Client: An arginine sits beside a methionine in a loop of my target, Maintenance of telomere capping protein 2 (MTC2) from Saccharomyces cerevisiae. What does a nanobody need to bind there?

The target sequence is: MGDHNLPDFQTCLKFSVTAKKSFLCMYRDSVSKEKLASSMPSTCDIQLKRAINDAYPGGGIKVTVLNSTTASLDSLATTHVKEFEIVIIPDINSLLQPDQAKLVKIMRDCTVAIEKAQSTRIFIGVVHWNNPVQPSGAAKDGDEAGKPAPKTRIFLPTSLRMGAWLKHKFWFACAPPYLDFESSTESSINTRANNSIGMAEEEKQEPESKRSIILNEEANLNDVFVGSTVRRYILDIMVHLRTHRLTYNAKAGGVYTNSLDDVVLLSRLIGLHSGKMFVSPSHVKEASRWYFPMHLELVQRSSMDSSLLYGSDPNLVDEMLEKLAKIKCEEVNEFENPLFLESLVVKNVLSKVVPPV

The starting nanobody is: EVQLVESGGRLVRTGGSLRLSCAASGFTFSNYAMGWFRQAPGKEREVVAAISYGSGSTWHADFVKGRFTISRDNAKNTVYLQMNSLKPEDTAVYYCAAEPYFGTLEDWTYDYWGQGTQVTVSS

Folding the sequences together gives this model.
Amino acid sequence: MGDHNLPDFQTCLKFSVTAKKSFLCMYRDSVSKEKLASSMPSTCDIQLKRAINDAYPGGGIKVTVLNSTTASLDSLATTHVKEFEIVIIPDINSLLQPDQAKLVKIMRDCTVAIEKAQSTRIFIGVVHWNNPVQPSGAAKDGDEAGKPAPKTRIFLPTSLRMGAWLKHKFWFACAPPYLDFESSTESSINTRANNSIGMAEEEKQEPESKRSIILNEEANLNDVFVGSTVRRYILDIMVHLRTHRLTYNAKAGGVYTNSLDDVVLLSRLIGLHSGKMFVSPSHVKEASRWYFPMHLELVQRSSMDSSLLYGSDPNLVDEMLEKLAKIKCEEVNEFENPLFLESLVVKNVLSKVVPPV
Amino acid sequence: EVQLVESGGRLVRTGGSLRLSCAASGFTFSNYAMGWFRQAPGKEREVVAAISYGSGSTWHADFVKGRFTISRDNAKNTVYLQMNSLKPEDTAVYYCAAEPYFGTLEDWTYDYWGQGTQVTVSS
């Protein structure tokens, strides 16, 4: 995976099922709208259901699609199933704030049920995103007095349109699954697609006929060693993220206490997937690139608490916001990653924090 | 320039119906949550209804539930408030507002506001 791209759906699904963690899937709205007239008649829930069934053939996982309504949320709160259940929320970032709060409570209750071994329900939230809308003042007649076509001020870095407490119920975000009509023949070699990241390639000769992928990974995950110096390294990364110039200090940069446990768990999964029984600093770096961009809270407006960042110099805040807007308009689209700016902050922190020897 | 222009406010009798419209320009309308607020003389501004961006989940305040319906037409860049079974206490200036986050119900989170349209319900 490139440092600028969202991780692939297949690996994220495998890790999330093994760890019993919920995750986000990022769908670009402008691509969907461009394909309405000429595209295949499939929706994100159909694509996700197919990708889950391809990864876990033979059942054992129930897939439920939740309509984004108050009534559907209320029904979900009272329903339990015995199977491993994946609930797809096809438009999670269209929920109004009161329904987001309901979902947080539901997901909290599901976490407790997992901890008590009563039931297993995890969520895939589909986030629909497009280029940020800029306020008016941008002239777009393509000519203009001395300035190039306007670099419009956009004070909307990627927020995902989710409340912070809801975002923290999901541990990372991934790209949508790649599906084409010929891949079903090639997805019979799904261990090779899974193997682009690691472990399954090492066992691809007989993966489907010999064992359950879930059972093999659960059996080994608890044996992956995490040393105290590695835990300290994760904490050092978290401190640097909380204090980074671009992060919103009033919200600890979006880096909360439970981040340590999640990054440790993800580091174990990455280590195991690469064939290691221990976590190295390189595993922590990759886990950090997956985990933190979705959780970071960046400065979005000059009216935010800029006095903590720049004292009384609003011109520096405006310069920073203009650079953020340029990155948002140019690089986010190029890499198909609405979290590109957040990923850049993580990359910057990782370059500064010295890993253990 | 961002503009929100309300229309449709007028005098109606108790029990009547009225549809308010808010035409939006200067931003990508489908990316914004929209809200209707109202303010009666001497009272604080209060949220009436909200609709999320995109195809839009809706929320309605309890005091208008079942009587008012918010909707949006992204092709026309317009949000509507259908008001049925009007009561004298519905008399207020109604404001359209736009919010780029996740559709909160707090007026201070809305970045852009219309000038308002007067609705008067006679007894």
């Amino acid at each position: 995976m490139g440092d600028h791209n969202l991780p692939d759906f297949q690996t994220c699904l495998k890790f999330s099922v093994t760890a019993k963690k919920s995750f986000l899937c990022m769908y670009r709205d402008s691509v969907s709208k461009e394909k309405l007239a000429s595209s295949m008649p499939s929706t994100c829930d159909i694509q996700l259901k197919r990708a889950i069934n391809d990864a876990y053939p033979g059942g054992g996982i129930k897939v439920t699609v939740l309509n984004s309504t108050t009534a559907s949320l209320d029904s979900l709160a009272t329903t339990h199933v015995k199977e491993f259940e994946i609930v797809i929320i096809p438009d999670i970032n269209s929920l109004l704030q009161p329904d987001q709060a309901k979902l947080v409570k539901i997901m909290r209750d599901c976490t407790v049920a997992i901890e008590k071994a009563q039931s297993t329900r995890i969520f895939i939230g589909v986030v629909h995103w497009n280029n940020p809308v800029q306020p008016s003042g941008a002239a777009k007649d393509g000519d203009e007095a001395g300035k190039p076509a306007p670099k419009t001020r956009i004070f909307l870095p990627t927020s995902l349109r989710m409340g912070a407490w809801l975002k923290h119920k999901f541990w990372f975000a991934c790209a949508p699954p790649y599906l084409d009509f010929e891949s079903s023949t090639e997805s019979s070699i799904n261990t090779r697609a899974n193997n682009s990241i690691g472990m399954a390639e090492e066992e691809k000769q007989e993966p489907e006929s010999k064992r359950s992928i879930i059972l093999n990974e659960e059996a080994n995950l608890n044996d992956v060693f995490v040393g105290s110096t590695v835990r300290r390294y994760i904490l050092d990364i978290m401190v640097h993220l909380r204090t980074h110039r671009l992060t919103y200090n009033a919200k600890a940069g979006g880096v909360y206490t439970n981040s340590l446990d999640d990054v440790v768990l993800l580091s174990r999964l990455i280590g195991l997937h690469s064939g290691k029984m221990f976590v190295s600093p390189s595993h922590v770096k990759e886990a950090s690139r997956w985990y933190f961009p979705m959780h970071l809270e960046l400065v979005q407006r000059s009216s935010m608490d800029s006095s903590l960042l720049y004292g009384s110099d609003p011109n520096l805040v405006d310069e920073m916001l203009e650079k953020l807007a340029k990155i948002k308009c140019e690089e986010v689209n190029e890499f198909e990653n609405p979290l590109f700016l957040e990923s850049l902050v993580v990359k910057n922190v990782l370059s500064k924090v010295v890993p253990p020897v | 320039e961002v503009q929100l222009v309300e229309s449709g406010g007028r005098l109606v009798r108790t029990g009547g119906s009225l549809r308010l419209s808010c035409a939006a320009s200067g931003f990508t309308f489908s990316n914004y949550a929209m809200g209707w607020f109202r303010q009666a003389p001497g009272k604080e501004r209060e949220v009436v209804a909200a609709i999320s961006y995109g195809s839009g989940s809706t929320w309605h305040a309890d005091f208008v539930k079942g009587r008012f319906t918010i909707s949006r037409d992204n092709a026309k860049n317009t949000v509507y408030l259908q008001m049925n079974s009007l009561k004298p206490e519905d008399t207020a200036v109604y404001y359209c507002a736009a919010e780029p986050y996740f559709g909160t119900l707090e007026d201070w989170t809305y970045d852009y506001w219309g000038q308002g349209t007067q609705v008067t319900v006679s007894s």

Consultant: That arginine is the target's R161. Every structure and binding effect we discuss is computed, and none is measured. Numbering runs sequentially along each chain, without an antibody scheme, and swaps are always in the binder.

Client: What comes of G to S at position 54, S to G at position 55 and W to F at position 59, all in CDR2?

Consultant: Predicted binding stays equally poor. Neither this mutant nor the starting nanobody settles into a reliable pose, so there are no contacts to compare. The start remains the working design.

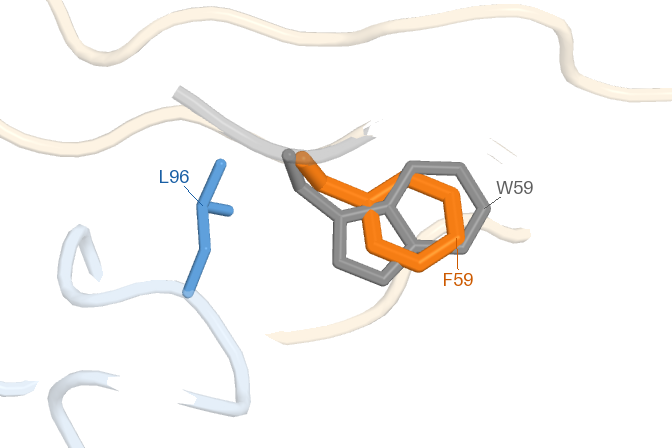
W to F at position 59 near target L96, with the old binder overlaid on the new pose, the old side chain gray, the new orange and the target blue. Dashes in these pictures mark polar contacts in a single prediction; some don't hold up in repeat predictions, and the text doesn't count them.

Client: And the same swaps at 54 and 55, with F to L at position 102 in CDR3?

Consultant: Predicted affinity increases, and this becomes the working design. A pose emerges in which binder L102 lies against target R161, M162 and G163 and forms a backbone hydrogen bond with Q97. Binder S54 only grazes the target and G55 makes no lasting contact, which points toward the leucine without isolating it.

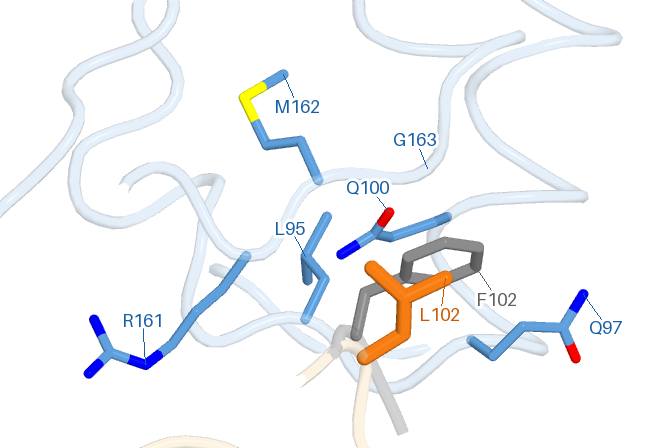
F to L at position 102, with target Q97, R161 and M162.

Client: What about L to F at position 102 with G to A at position 103?

Consultant: The pair is computed to be unfavorable and is dropped. Binder G103 lies close to target L96 and Q97, where an added methyl might crowd, but the mutant has no dependable pose to confirm that.

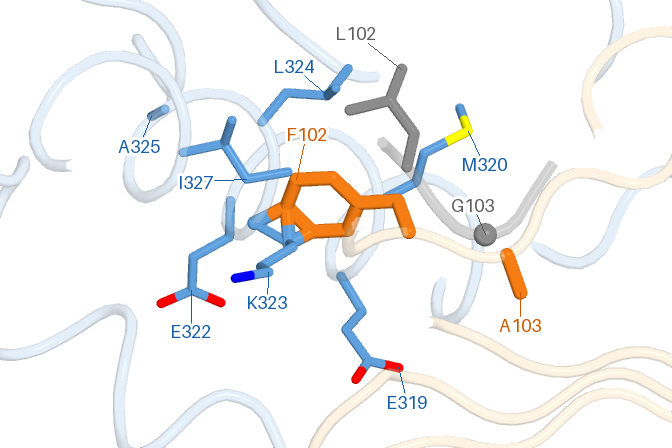
L to F at position 102 and G to A at position 103, old binder overlaid on the new pose, near target M320, K323 and L324.

Client: Suppose L to F at position 102 comes with T to E at position 109 and Y to F at position 110?

Consultant: That mutant is less likely to bind, by the model. In the working design, T109 has no stable contact and Y110 just brushes target K151. The mutant cannot be placed reliably, so contacts cannot identify the cause.

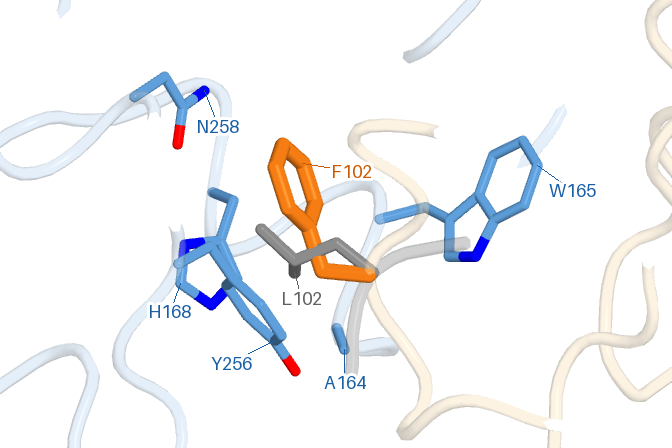
L to F at position 102, old binder overlaid on the new pose, near target W165, H168 and Y256.

Client: And A to G at position 50 with L to F at position 102?

Consultant: Predicted affinity decreases, and again the pose is uncertain. Binder A50 in CDR2 scarcely reaches target L96, so losing the leucine's fit may matter more.

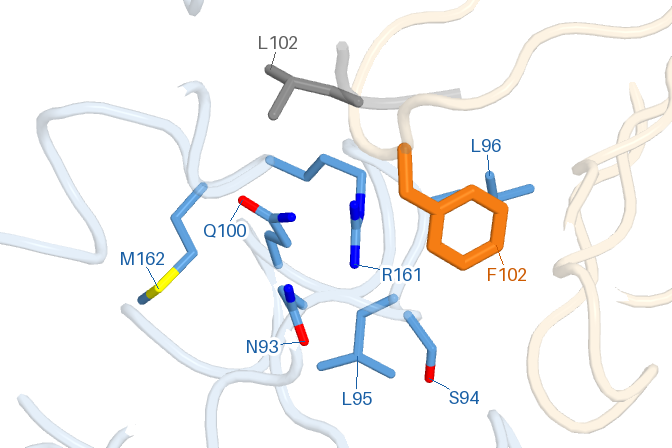
L to F at position 102, with target L96, R161 and M162.

Client: How about L to F at position 102 with L to Y at position 105?

Consultant: This is predicted to diminish binding, so the working design keeps both leucines. Binder L105 rests on target P98, a natural nonpolar pairing, while the mutant has no trustworthy pose. These losses all share F102, suggesting it fits poorly in this background, though it never changes alone.

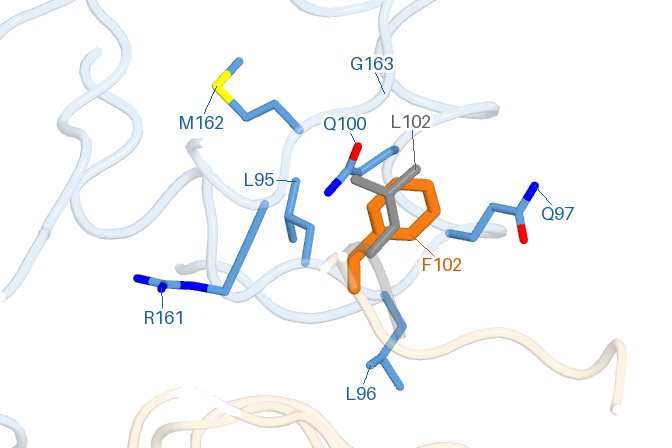
L to F at position 102, with target Q97, Q100 and M162.

Client: What do P to S at position 100 and L to W at position 102 do?

Consultant: Predicted affinity holds about level, and neither is kept. In a shifted pose, binder W102 covers the leucine's patch without its bond to target Q97. The binder's S100 backbone bonds to target T158 and R161, where proline made little contact, but binder Y53 loses target N93. The gains and losses may cancel.

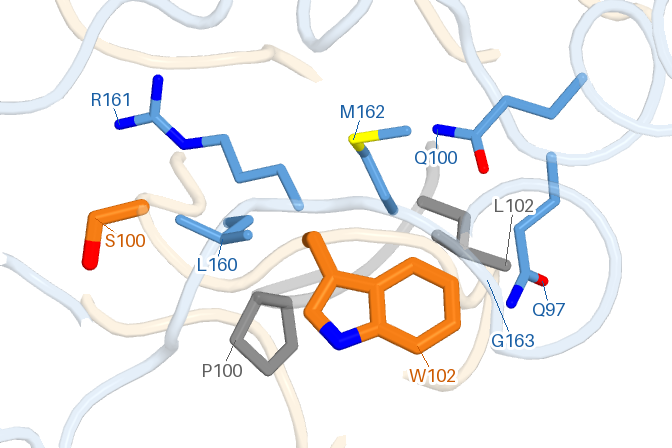
L to W at position 102 and P to S at position 100, with target Q97, R161 and M162.

Client: And Y to W at position 53, S to R at position 54 and L to F at position 102?

Consultant: Predicted affinity increases greatly, making this the working design. The pose shifts, and binder R54 forms salt bridges with target D29 and D91, which serine cannot do. Binder W53 keeps the tyrosine's partners N93 and R161 and reaches target H128. Binder F102 now nestles against target Q97, Q100 and R161 through G163, so phenylalanine can fit, apparently depending on CDR2.

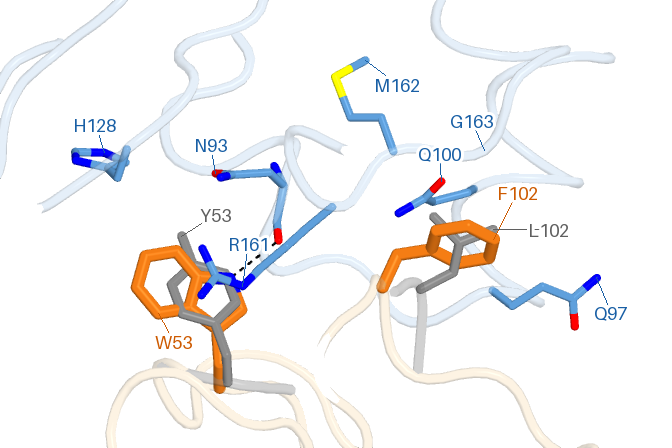
L to F at position 102 and Y to W at position 53, with target N93, H128 and R161.

Client: What about A to N at position 33, W to Y at position 53, G to D at position 56, F to M at position 102 and D to Q at position 111?

Consultant: Together they are computed to be slightly favorable, and all carry forward. The binder's flexible M102 covers target R161 through G163 and restores the backbone bond to Q97. Binder Y53 bonds to target N93 but gives up H128. Binder D56 gains a bond to target S94, though it sits near the like charge of D91. Binder N33 in CDR1 makes only faint contact, and Q111 nothing steady. No single swap can take the credit.

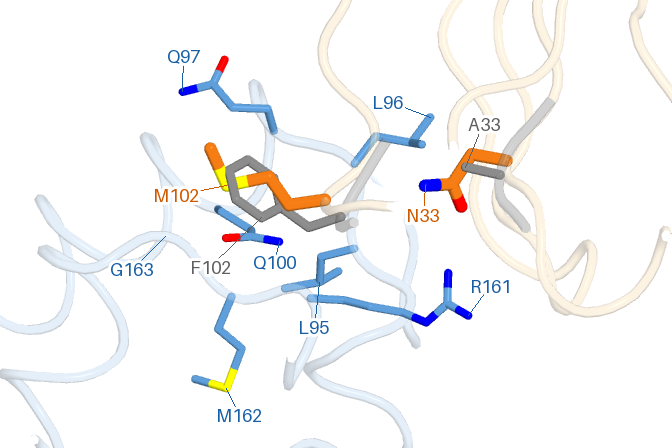
F to M at position 102 and A to N at position 33, with target L96, Q97 and R161.

Client: Does T to R at position 58 matter on its own?

Consultant: Predicted binding is essentially unchanged, so threonine stays. It skims target L96, and arginine merely skims T70 and L96, finding no salt bridge for its charge.

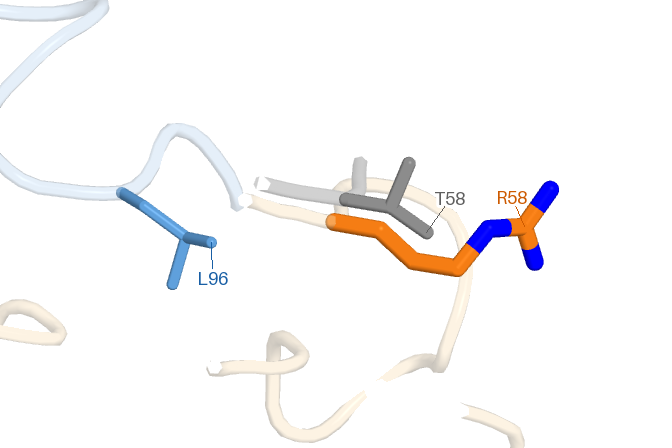
T to R at position 58, with target L96.

Client: And T to Y at position 58 with T to S at position 104?

Consultant: The pair is computed to be neutral and is not kept. As the pose shifts, binder Y58 leans on target T70 and bonds to it through the backbone. The smaller S104, however, loses most of threonine's packing against target Q97, possibly offsetting that gain.

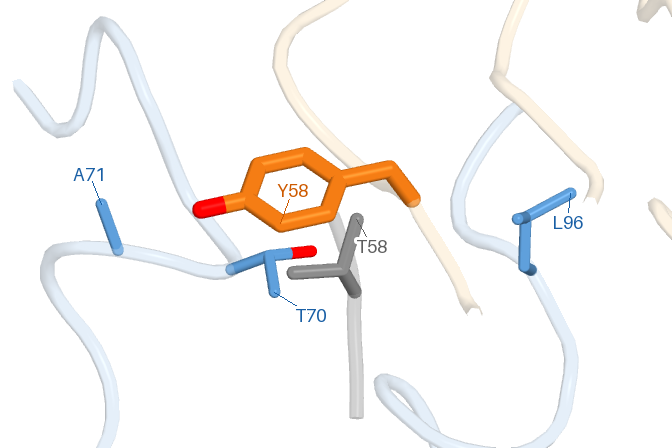
T to Y at position 58, with target T70, A71 and L96.

Client: What of D to G at position 56, T to I at position 58 and Y to L at position 101?

Consultant: The mutant is about as likely to bind, by the model, and the working design stands. Glycine removes both the likely repulsion from target D91 and the bond to S94. Binder I58 remains peripheral, and L101 trades tyrosine's packing on target S159 for glancing contacts.

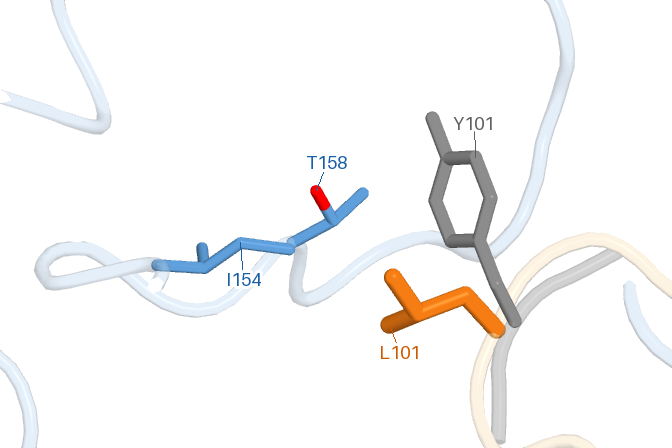
Y to L at position 101, old binder overlaid on the new pose, near target I154 and T158.

Client: And R to T at position 54, D to G at position 56 and T to Y at position 58?

Consultant: These are predicted to boost binding and give a new working design. Binder T54 gives up the salt bridges and rests on target S94. In the shifted pose, binder G56 and Y58 both use their backbones to bond with target T70, and Y58 packs against it too. Binder N33 and S57 also engage target L96. This closer fit, with no acid beside target D91, plausibly outweighs the lost charge pairing.

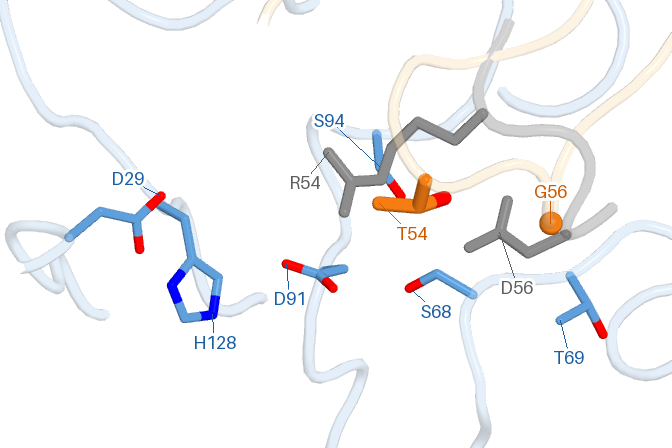
R to T at position 54 and D to G at position 56, with target D29, D91 and S94.

Client: What follows from S to N at position 52, T to R at position 54 and Y to T at position 58?

Consultant: Predicted affinity decreases, so they are set aside. Binder N52 keeps serine's bond to target S94, and R54 regains a salt bridge with target D91. But the pose moves, and T58 lacks tyrosine's packing on target T70, which may be the cost.

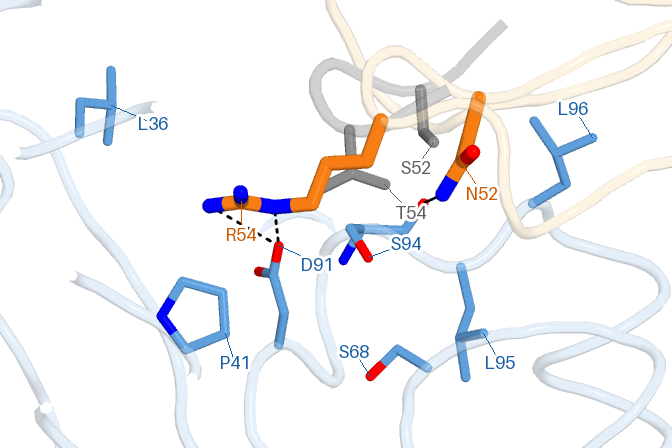
T to R at position 54 and S to N at position 52, with target D91, S94 and L96.

Client: How about G to A at position 35 with Q to D at position 111?

Consultant: Predicted affinity hardly moves, and neither is adopted. Binder position 35 makes no steady contact either way. Binder D111 bonds to target S136, which glutamine only brushes, without evident benefit.

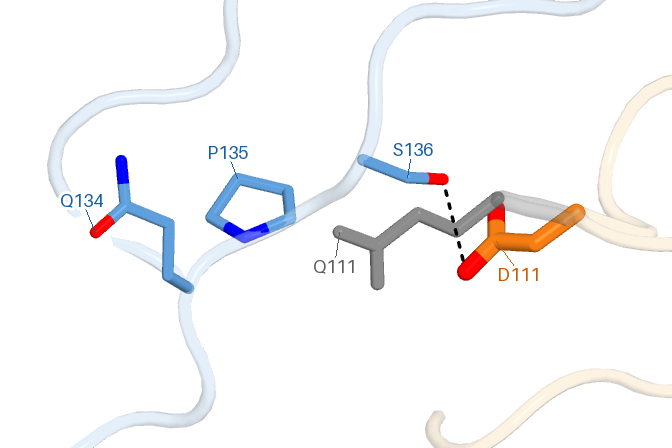
Q to D at position 111, with target Q134, P135 and S136.

Client: And T to R at position 54, Y to T at position 58 and D to K at position 107?

Consultant: That is computed to be slightly unfavorable, and the working design stays. Binder R54 bridges to target D29 and D91 again, but the pose shifts and backbone bonds to target T70 and Q97 disappear. Binder position 107 stays out of contact. The salt bridges seem not quite to repay those losses.

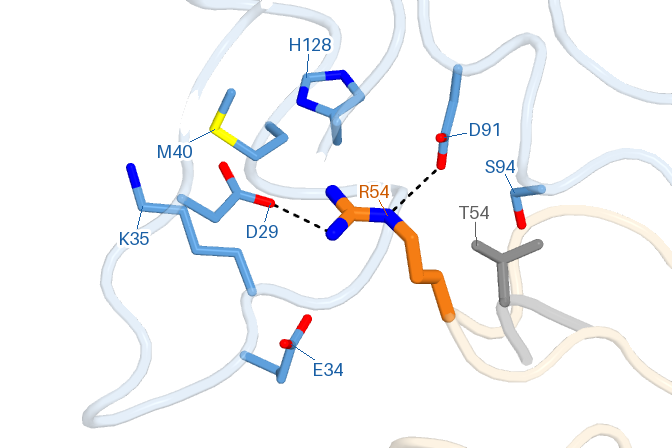
T to R at position 54, with target D29, D91 and H128.

Client: What does Q to D at position 111 do alone?

Consultant: It leaves predicted binding about the same and is not kept. The pose shifts, and binder D111 makes a backbone bond to target K147 in place of glutamine's light touch on P135 and S136. Its changing partners suggest that this position is no anchor.

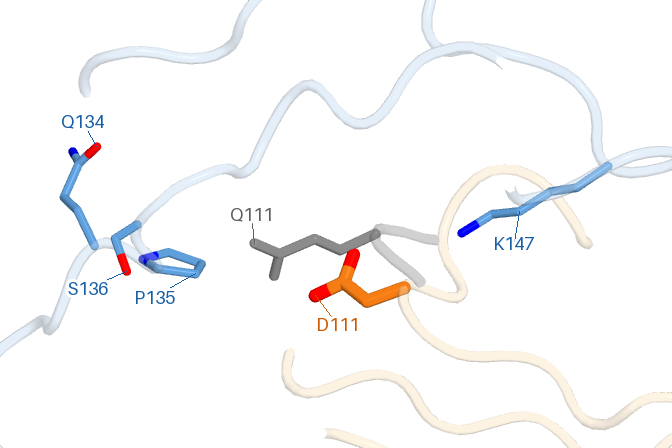
Q to D at position 111, with target P135, S136 and K147.

Client: Which design comes out best overall?

Consultant: The working design, which differs from the start by carrying N33, T54, G55, Y58, M102 and Q111. It is far more likely to bind than the start, by the model, although its predicted interface is only moderately confident.

Its sequence is: EVQLVESGGRLVRTGGSLRLSCAASGFTFSNYNMGWFRQAPGKEREVVAAISYTGGSYWHADFVKGRFTISRDNAKNTVYLQMNSLKPEDTAVYYCAAEPYMGTLEDWTYQYWGQGTQVTVSS

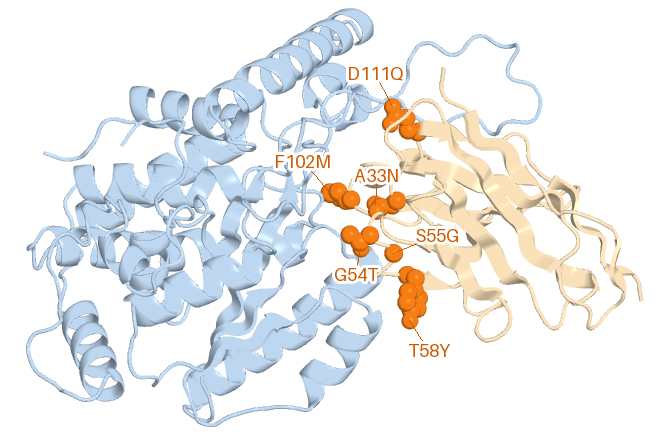
The whole final complex, with the target pale blue, the binder pale orange and side chains that differ from the start as orange spheres.

Client: So what does this target want from a binder?

Consultant: The predictions favor close packing and backbone hydrogen bonds along target S94 to D99, flanked by T70 and R161. In the binder's CDR2, that means small polar residues at 52, 54 and 57, an aromatic at 53 against target R161, and glycine at 56 together with tyrosine at 58 against target T70. In CDR3, they favor methionine or leucine at 102, covering target R161 and M162 while the backbone bonds to Q97. Binder G103 and T104 also meet target Q97, while binder W59 and L105 offer nonpolar surface to target P98. Binder Y101 lies on target I154 and P157, and binder W108 on target K151.

The predictions suggest caution with phenylalanine at 102, which finds a reliable pose only alongside binder W53 and R54. Arginine at 54 belongs to a large predicted gain, but its salt bridges appear not worth having at the expense of contact with target T70. Swaps at binder 35 and 111 offer little predicted benefit.